The target was a carrier domain-containing protein from Paenibacillus, possibly a single domain of it. Its binding site was a mostly helical surface combining hydrophobic side chains with a few polar and acidic ones.

Target sequence: MYDKIVDILCAIKEDQPELRQSLSPATDLNNDIGLDSLQMIQFMLKVEDQLNVAIDYDQFDYEHLESIETFISFLKSCQSQAQPLYEDVKQ

Starting nanobody (VHH): EVQLVESGGGLVQPGGSLRLSCAASGFIILFFTMSWVRQAPGKGLEWIGRIDALGETAYNPSLESLVTISRDNSKNTLYLQMNSLRAEDTATYYCAREKVPFSSGGIDALAYWGQGTTVTVSS

Folding the sequences together gives this model.
């Protein structure tokens, strides 16, 4: 997952040829890369398409952009969450 | 949790200008269409305008010359600039978010609302 995110970032930030070498799991997606509004939208749409994930935008906040590692954890929560099984609670 | 908090309301003279702010938390405003809506005392809701995820704005035609909607994505904040204010612009001003990301469904699609900020235009 990390490598795909790096590929997407590099494709969007083509004007920064050294970007790949500076990226790490600790990279802050909000402060360290400098995506403008269109680039951030492109990033999120490419992530959904290339990683086959439906991002839960109601749960998505800036804390999930604090590192690529944190962002990956959020994406995994979107992928792996089968809806909680409906259970009848006898009342 | 989705929260919207409006500020910048107050007393202003006719012909004056005012900028309202809407601080958003629990979500990233970039991905949603955001609207400003107002309610004059004893009146219904009046849609002012919106800004979509691409930054494109649309306005109520009756207000278009008086208002400008903008946002600062780095501050997760929506703005309403109002100019040439009149007594009839006295209202509570709400910011609101549409339910669906990347969509523009108008006032009926607004699912999350702030508490409002009151603007009084004293003649």
């Amino acid at each position: 997952m990390y490598d795909k995110i790096v590929d997407i970032l590099c494709a969007i930030k083509e004007d920064q040829p050294e970007l790949r070498q500076s990226l790490s799991p600790a990279t802050d997606l909000n402060n360290d890369i400098g995506l403008d509004s269109l680039q951030m939208i492109q990033f999120m749409l490419k992530v959904e398409d290339q990683l086959n994930v439906a991002i839960d935008y109601d749960q998505f906040d800036y804390e999930h952009l604090e590192s690529i590692e944190t962002f990956i954890s959020f994406l995994k929560s979107c992928q792996s969450q089968a809806q909680p099984l409906y259970e009848d609670v006898k009342q | 949790e989705v929260q919207l908090v409006e500020s910048g309301g107050g007393l202003v003279q006719p012909g004056g200008s005012l900028r309202l702010s809407c601080a958003a938390s629990g979500f990233i405003i970039l991905f949603f269409t955001m609207s400003w809506v107002r309610q004059a005392p004893g009146k219904g809701l009046e849609w002012i305008g919106r800004i979509d995820a691409l930054g494109e704005t649309a306005y109520n035609p009756s207000l278009e010359s008086l208002v400008t909607i903008s946002r600062d994505n780095s501050k997760n904040t929506l703005y309403l600039q109002m100019n040439s204010l009149r007594a009839e612009d006295t209202a509570t001003y709400y910011c609101a978010r549409e339910k669906v990301p990347f969509s523009s469904g108008g006032i009926d699609a607004l699912a999350y609302w702030g508490q409002g900020t009151t603007v009084t235009v004293s003649s």

All structures and binding effects here were predicted by computation, and none was measured. Numbering runs sequentially along each chain, without an antibody scheme, and mutations always refer to the binder.

The starting design, the first baseline, laid CDR1 and CDR3 across target M40, I41, M44, L45, Y57, F60 and Y62, while its R97 formed a salt bridge with target D58.

The first mutant was G26→K + L30→T + F102→H. In CDR1, G26 had grazed target D58, F60 and D61, and L30 had rested on target S37, M40 and I41. In CDR3, F102 had covered target I41, L45 and Y57. The predicted effect was strongly negative. No reliable complex emerged, perhaps because two hydrophobic contact residues became more polar at once.

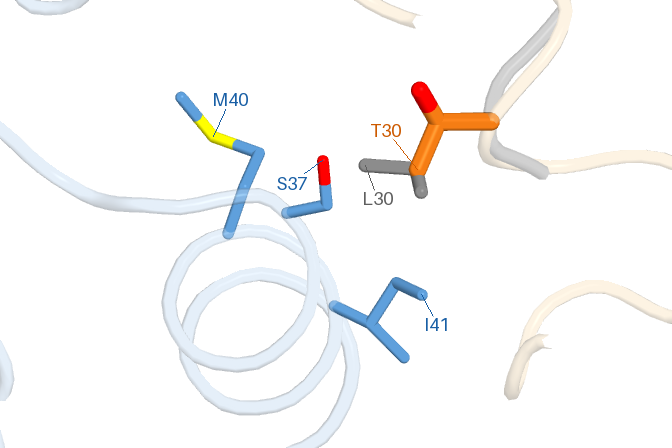
L30→T beside target S37, M40 and I41, with the old side chain gray, the new one orange and target residues blue. Only one of the repeated predictions is pictured each time, with dashes for its possible hydrogen bonds; the description keeps to bonds found in a majority of the models.

G26→R alone changed the glycine skimming target D58, F60 and D61. It was predicted to improve binding and became the baseline. Arginine touched the same residues just as lightly, so contacts did not explain the gain, though attraction to the nearby aspartates was plausible.

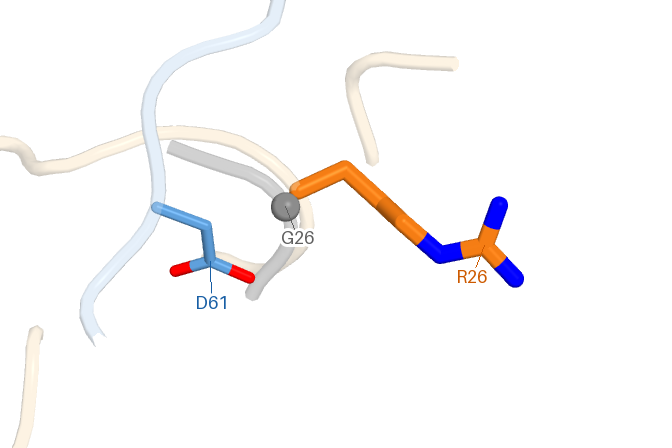
G26→R near target D61.

R26→N + I28→Q + P101→L replaced that arginine, the CDR1 isoleucine lying against target F60, D61 and Y62, and the CDR3 proline on target Y57. This mutant was predicted to bind far worse and could not be placed with confidence. A polar amide may have suited the aromatic surface poorly, but the other mutations could also have been responsible.

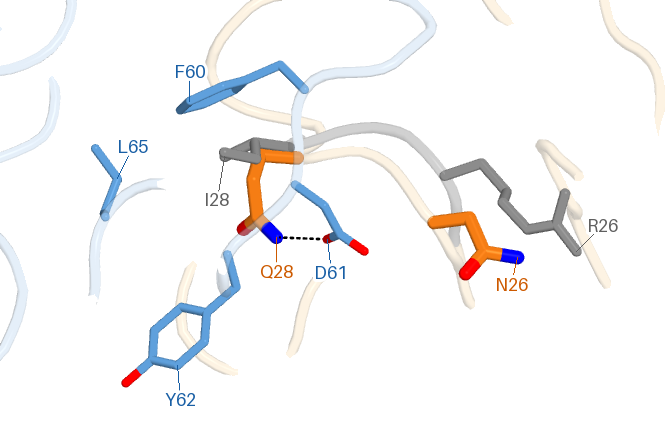
I28→Q and R26→N with target F60, D61, Y62 and L65.

Next came F27→R + I28→Y + L54→M. Beside I28, F27 had brushed target Y57, F60 and D61, while L54 in CDR2 had just reached target L38 and I41. The result was a poorer predicted binder. Yet R27 hydrogen-bonded to target Q59 and the D58 backbone and formed a salt bridge with D61. Y28 added target L65 and a hydrogen bond to target N30, and M54 settled on target I41. Framework N73 lost its backbone hydrogen bond to target Y62, suggesting that the new contacts came at the expense of the existing fit.

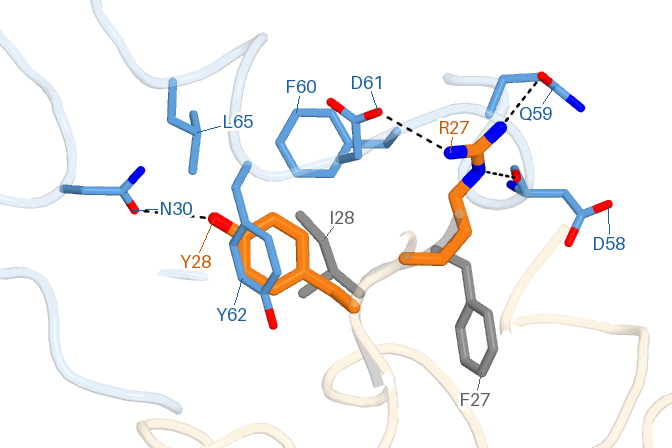
I28→Y and F27→R with target N30, D58, Q59, F60, D61, Y62 and L65.

I28→W changed only the isoleucine against target F60, D61 and Y62. It was predicted to be severely damaging, leaving no dependable binding mode. The indole was probably too bulky for this spot.

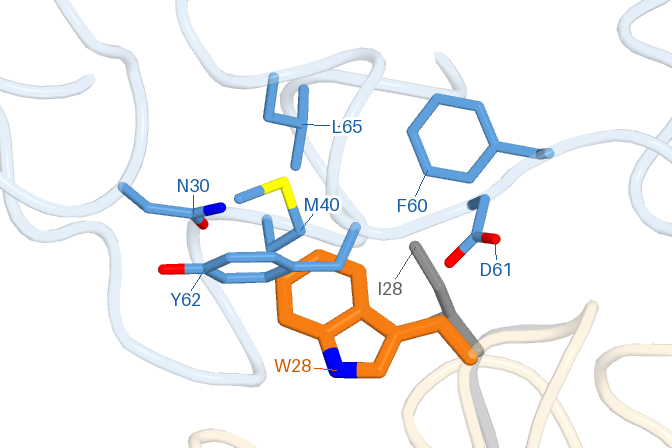
I28→W among target N30, M40, F60, D61, Y62 and L65.

In I28→L + A58→S + F102→L, the same isoleucine changed along with the ring over target I41, L45 and Y57 and a CDR2 alanine that had no stable contact. Predicted binding was much worse. L28 no longer reached target D61, L102 lost target L45, and S58 stayed uninvolved. Hydrophobicity alone seemed insufficient without a matching shape.

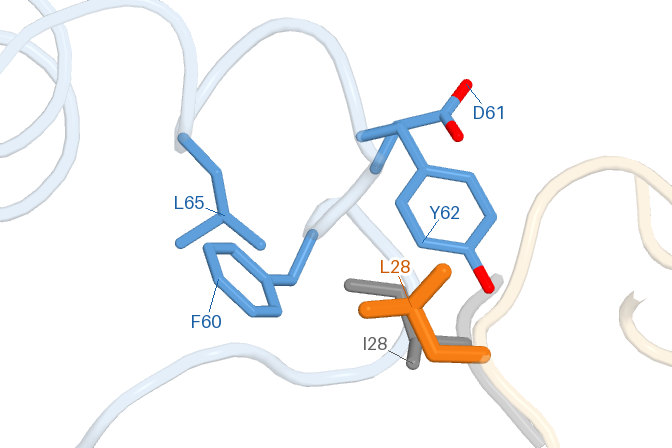
I28→L with target F60, D61, Y62 and L65.

F102→D put a carboxylate in place of the ring on target I41, L45 and Y57. It was predicted to impair binding greatly. D102 made no lasting contact, and neighbouring P101 came off target Y57. Burying a charge against hydrophobic side chains is costly, which likely disfavoured this part of the loop staying in place.

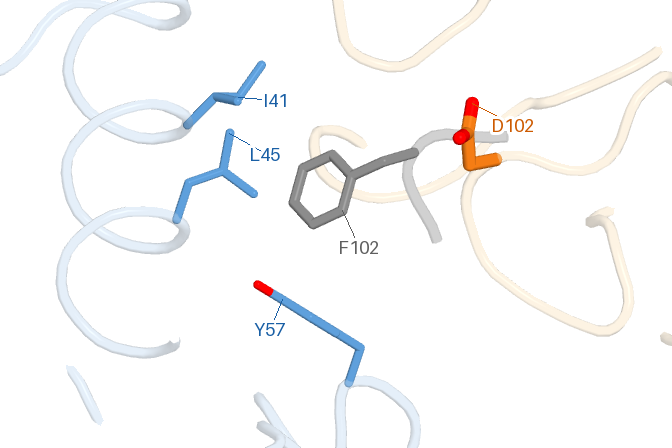
F102→D with target I41, L45 and Y57.

R97→S + P101→L + Y112→M altered three CDR3 residues: R97 had paired with target D58, P101 had leaned on target Y57, and Y112 had grazed target D58. The predicted effect was heavily negative, with no trustworthy arrangement of the complex. Removing the salt bridge was a plausible cause, though it was not tested alone.

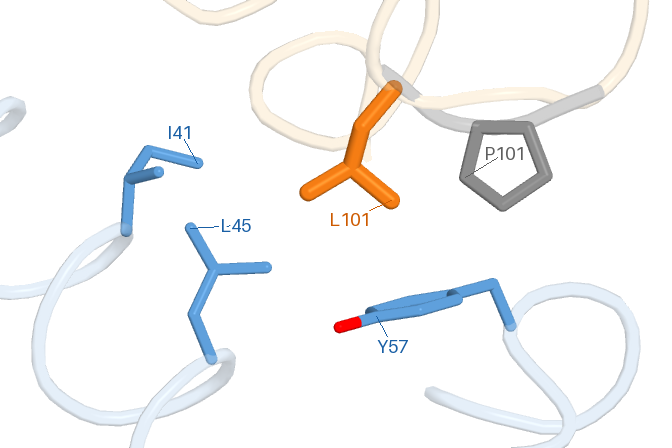
P101→L near target I41, L45 and Y57.

A53→M + F102→I + Y112→N replaced the CDR3 ring again, along with residues in faint contact with target I41 (A53, in CDR2) and target D58 (Y112). This was a far poorer predicted binder. M53 gained a firmer contact with target I41, but neither I102 nor N112 held on, and P101 lost target Y57. Isoleucine apparently lacked the ring's reach and flat face.

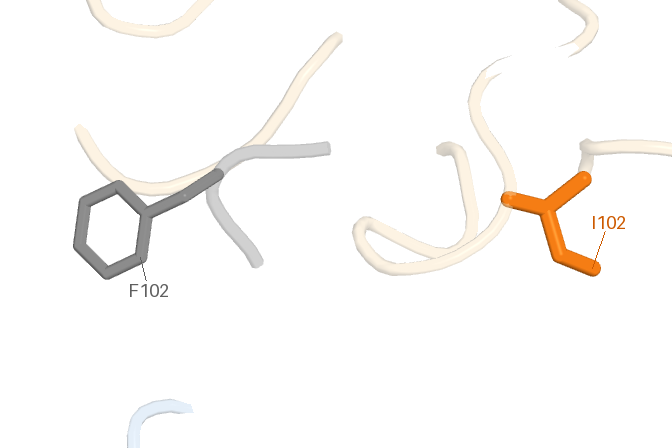
F102→I, with the old binder laid onto the new pose and no target residue close enough to draw.

F27→P + I28→P + F32→L changed CDR1 where F27 had brushed the surface, I28 had met target F60, D61 and Y62, and F32 had rested on target Y57. The mutant was predicted to bind much worse, and its placement was uncertain. Consecutive prolines restrict the backbone and may have distorted the loop.

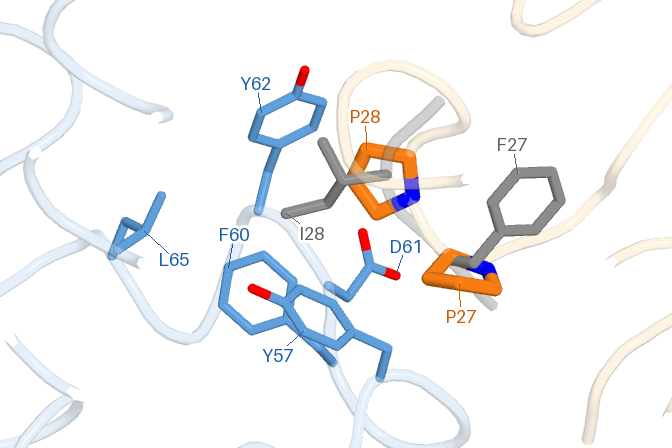
I28→P and F27→P with target Y57, F60, D61, Y62 and L65.

F27→M + L54→F + F102→Y involved two lightly touching residues and the ring on target I41, L45 and Y57. The combination was predicted to be advantageous, and all three mutations joined R26 in the baseline. Y102 kept the ring's contacts and added a hydrogen bond to target Y57, F54 lay against target I41, and M27 remained peripheral. Either the hydrogen bond or the extra packing could have helped, but neither was isolated.

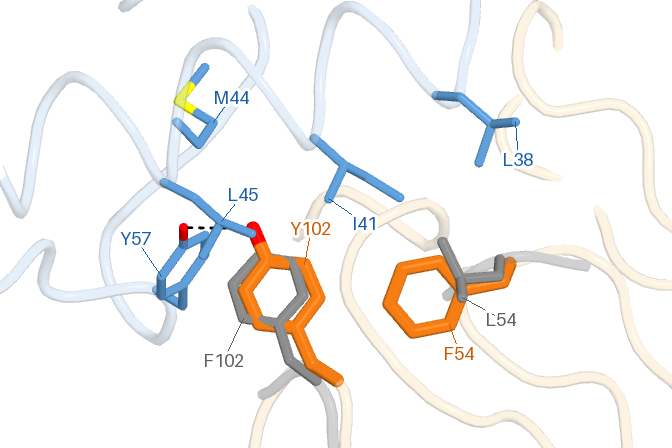
F102→Y and L54→F with target L38, I41, M44, L45 and Y57.

Y102→S exchanged that tyrosine, with its packing and hydrogen bond to target Y57, for a small hydroxyl side chain. It was predicted to be highly damaging. S102 had no stable partner and P101 slipped off target Y57, suggesting that a hydroxyl was of little use without the ring.

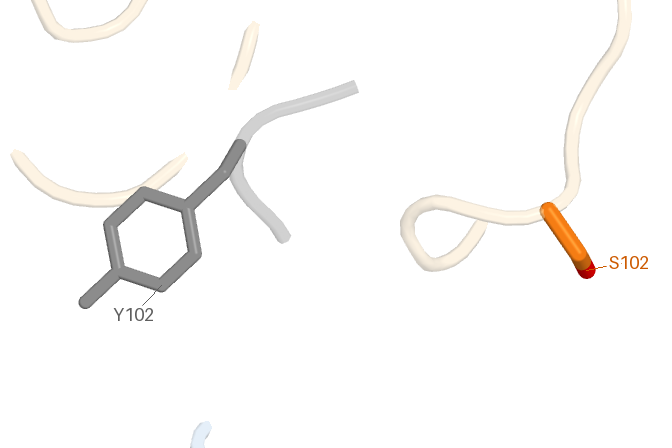
Y102→S, with the old binder overlaid on the new pose and no target residue near enough to show.

L30→Y + S103→T + I107→M changed the leucine on target S37, M40 and I41 and two CDR3 residues without persistent contacts. The predicted effect was positive, and this mutant became the baseline. Y30 lay on target S37 and M40 but not I41, while T103 and M107 stayed unengaged. These contacts offered no clear explanation for the gain.

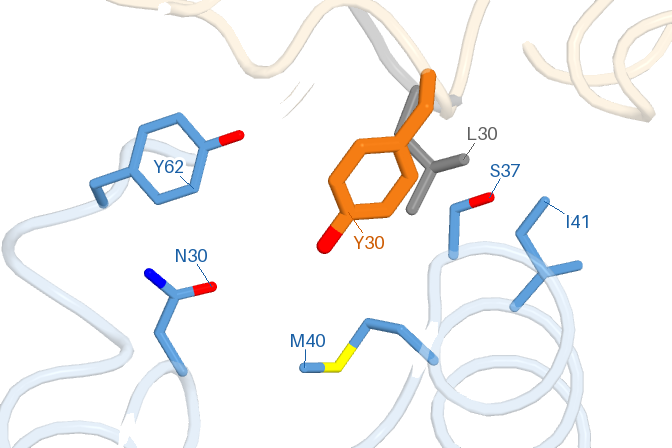
L30→Y with target N30, S37, M40, I41 and Y62.

Y30→G + F54→L + R97→T replaced the tyrosine on target S37 and M40, the phenylalanine by then covering target L38 and I41, and the arginine paired with target D58. It was predicted to impair binding severely. No convincing complex formed, possibly because packing and charge pairing were reduced together.

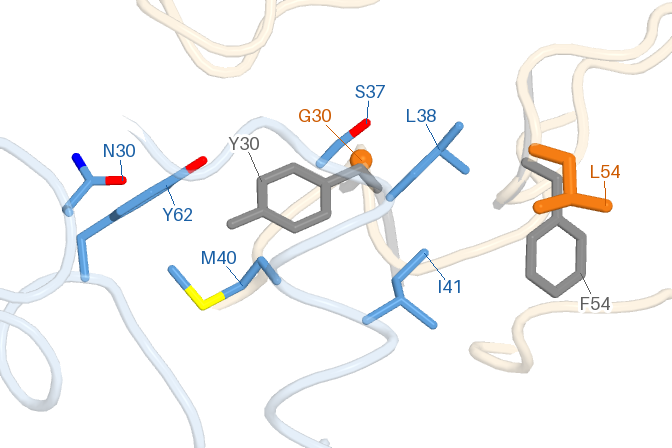
F54→L and Y30→G, with the mutant laid onto the earlier design's pose, beside target N30, S37, L38, M40, I41 and Y62.

I28→V + F31→P + F32→Y centred on F31, which had spanned target M40, I41, M44, Y57 and F60, with I28 and F32 on the target's aromatics alongside. The mutant was a much poorer predicted binder, without a well-defined position on the target. Proline would remove a broad contact and constrain the backbone, making it a likely but unproven cause.

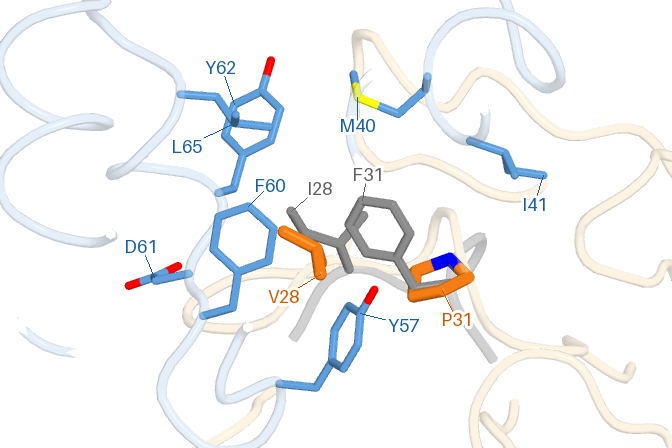
I28→V and F31→P with target M40, I41, Y57, F60, D61, Y62 and L65.

R26→G + Y30→L + Y102→G restored the starting residues near the target's aspartates and on target S37 and M40, and replaced the tyrosine on target I41, L45 and Y57. It was predicted to bind far worse, and the complex was unresolved. Since the starting design had accommodated G26 and L30, the missing ring at 102 was the likeliest reason.

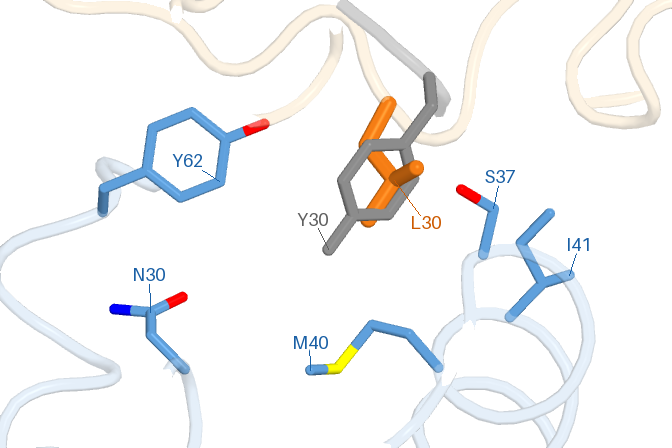
Y30→L with target N30, S37, M40, I41 and Y62.

R26→G + I28→L + Y102→L changed the peripheral arginine, the isoleucine on target F60, D61 and Y62, and the same tyrosine. The predicted effect was sharply negative, and no binding mode could be assigned confidently. This echoed the earlier mutant with leucine at both 28 and 102, again pointing to side-chain shape.

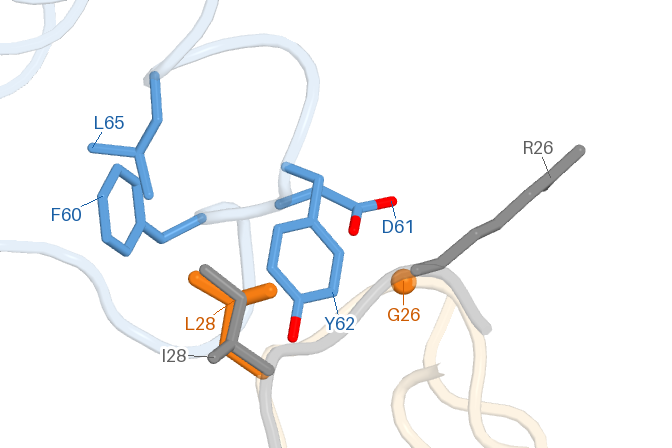
I28→L and R26→G with target F60, D61, Y62 and L65.

The best design carried G26→R + F27→M + L30→Y + L54→F + F102→Y + S103→T + I107→M. It was predicted to bind far better than the start, with a confidently modelled interface.

Final sequence: EVQLVESGGGLVQPGGSLRLSCAASRMIIYFFTMSWVRQAPGKGLEWIGRIDAFGETAYNPSLESLVTISRDNSKNTLYLQMNSLRAEDTATYYCAREKVPYTSGGMDALAYWGQGTTVTVSS

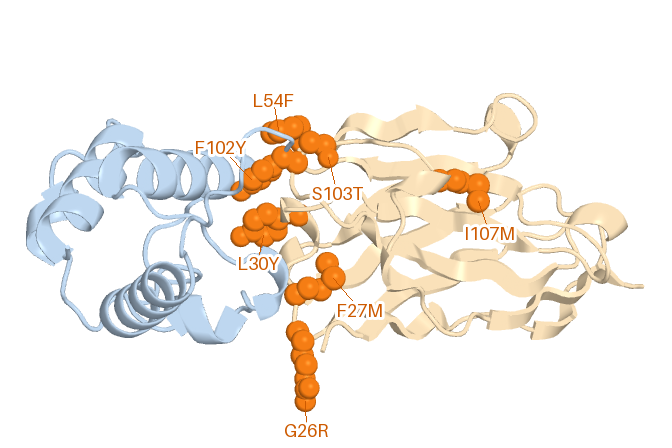
The final complex, with the target pale blue, the binder pale orange and side chains differing from the start as orange spheres.

Overall, the predictions favored phenylalanine or tyrosine at binder position 102, covering target I41, L45 and Y57, with tyrosine adding a hydrogen bond. They also favored isoleucine at 28 against target F60, D61 and Y62. The best design retained F31 across the hydrophobic centre, F32 and P101 on target Y57, R97 paired with target D58, and framework N73 and N76 at target Y62, although none of these was varied alone. Around that core, arginine at 26 was favored on its own, whereas aromatics at 30 and 54 were supported only in combinations.

The predictions argued against small, charged or aliphatic side chains at 102 and tryptophan at 28. Combinations that put proline into CDR1 or removed R97 also fared poorly, and extra polar contacts did not guarantee better predicted binding.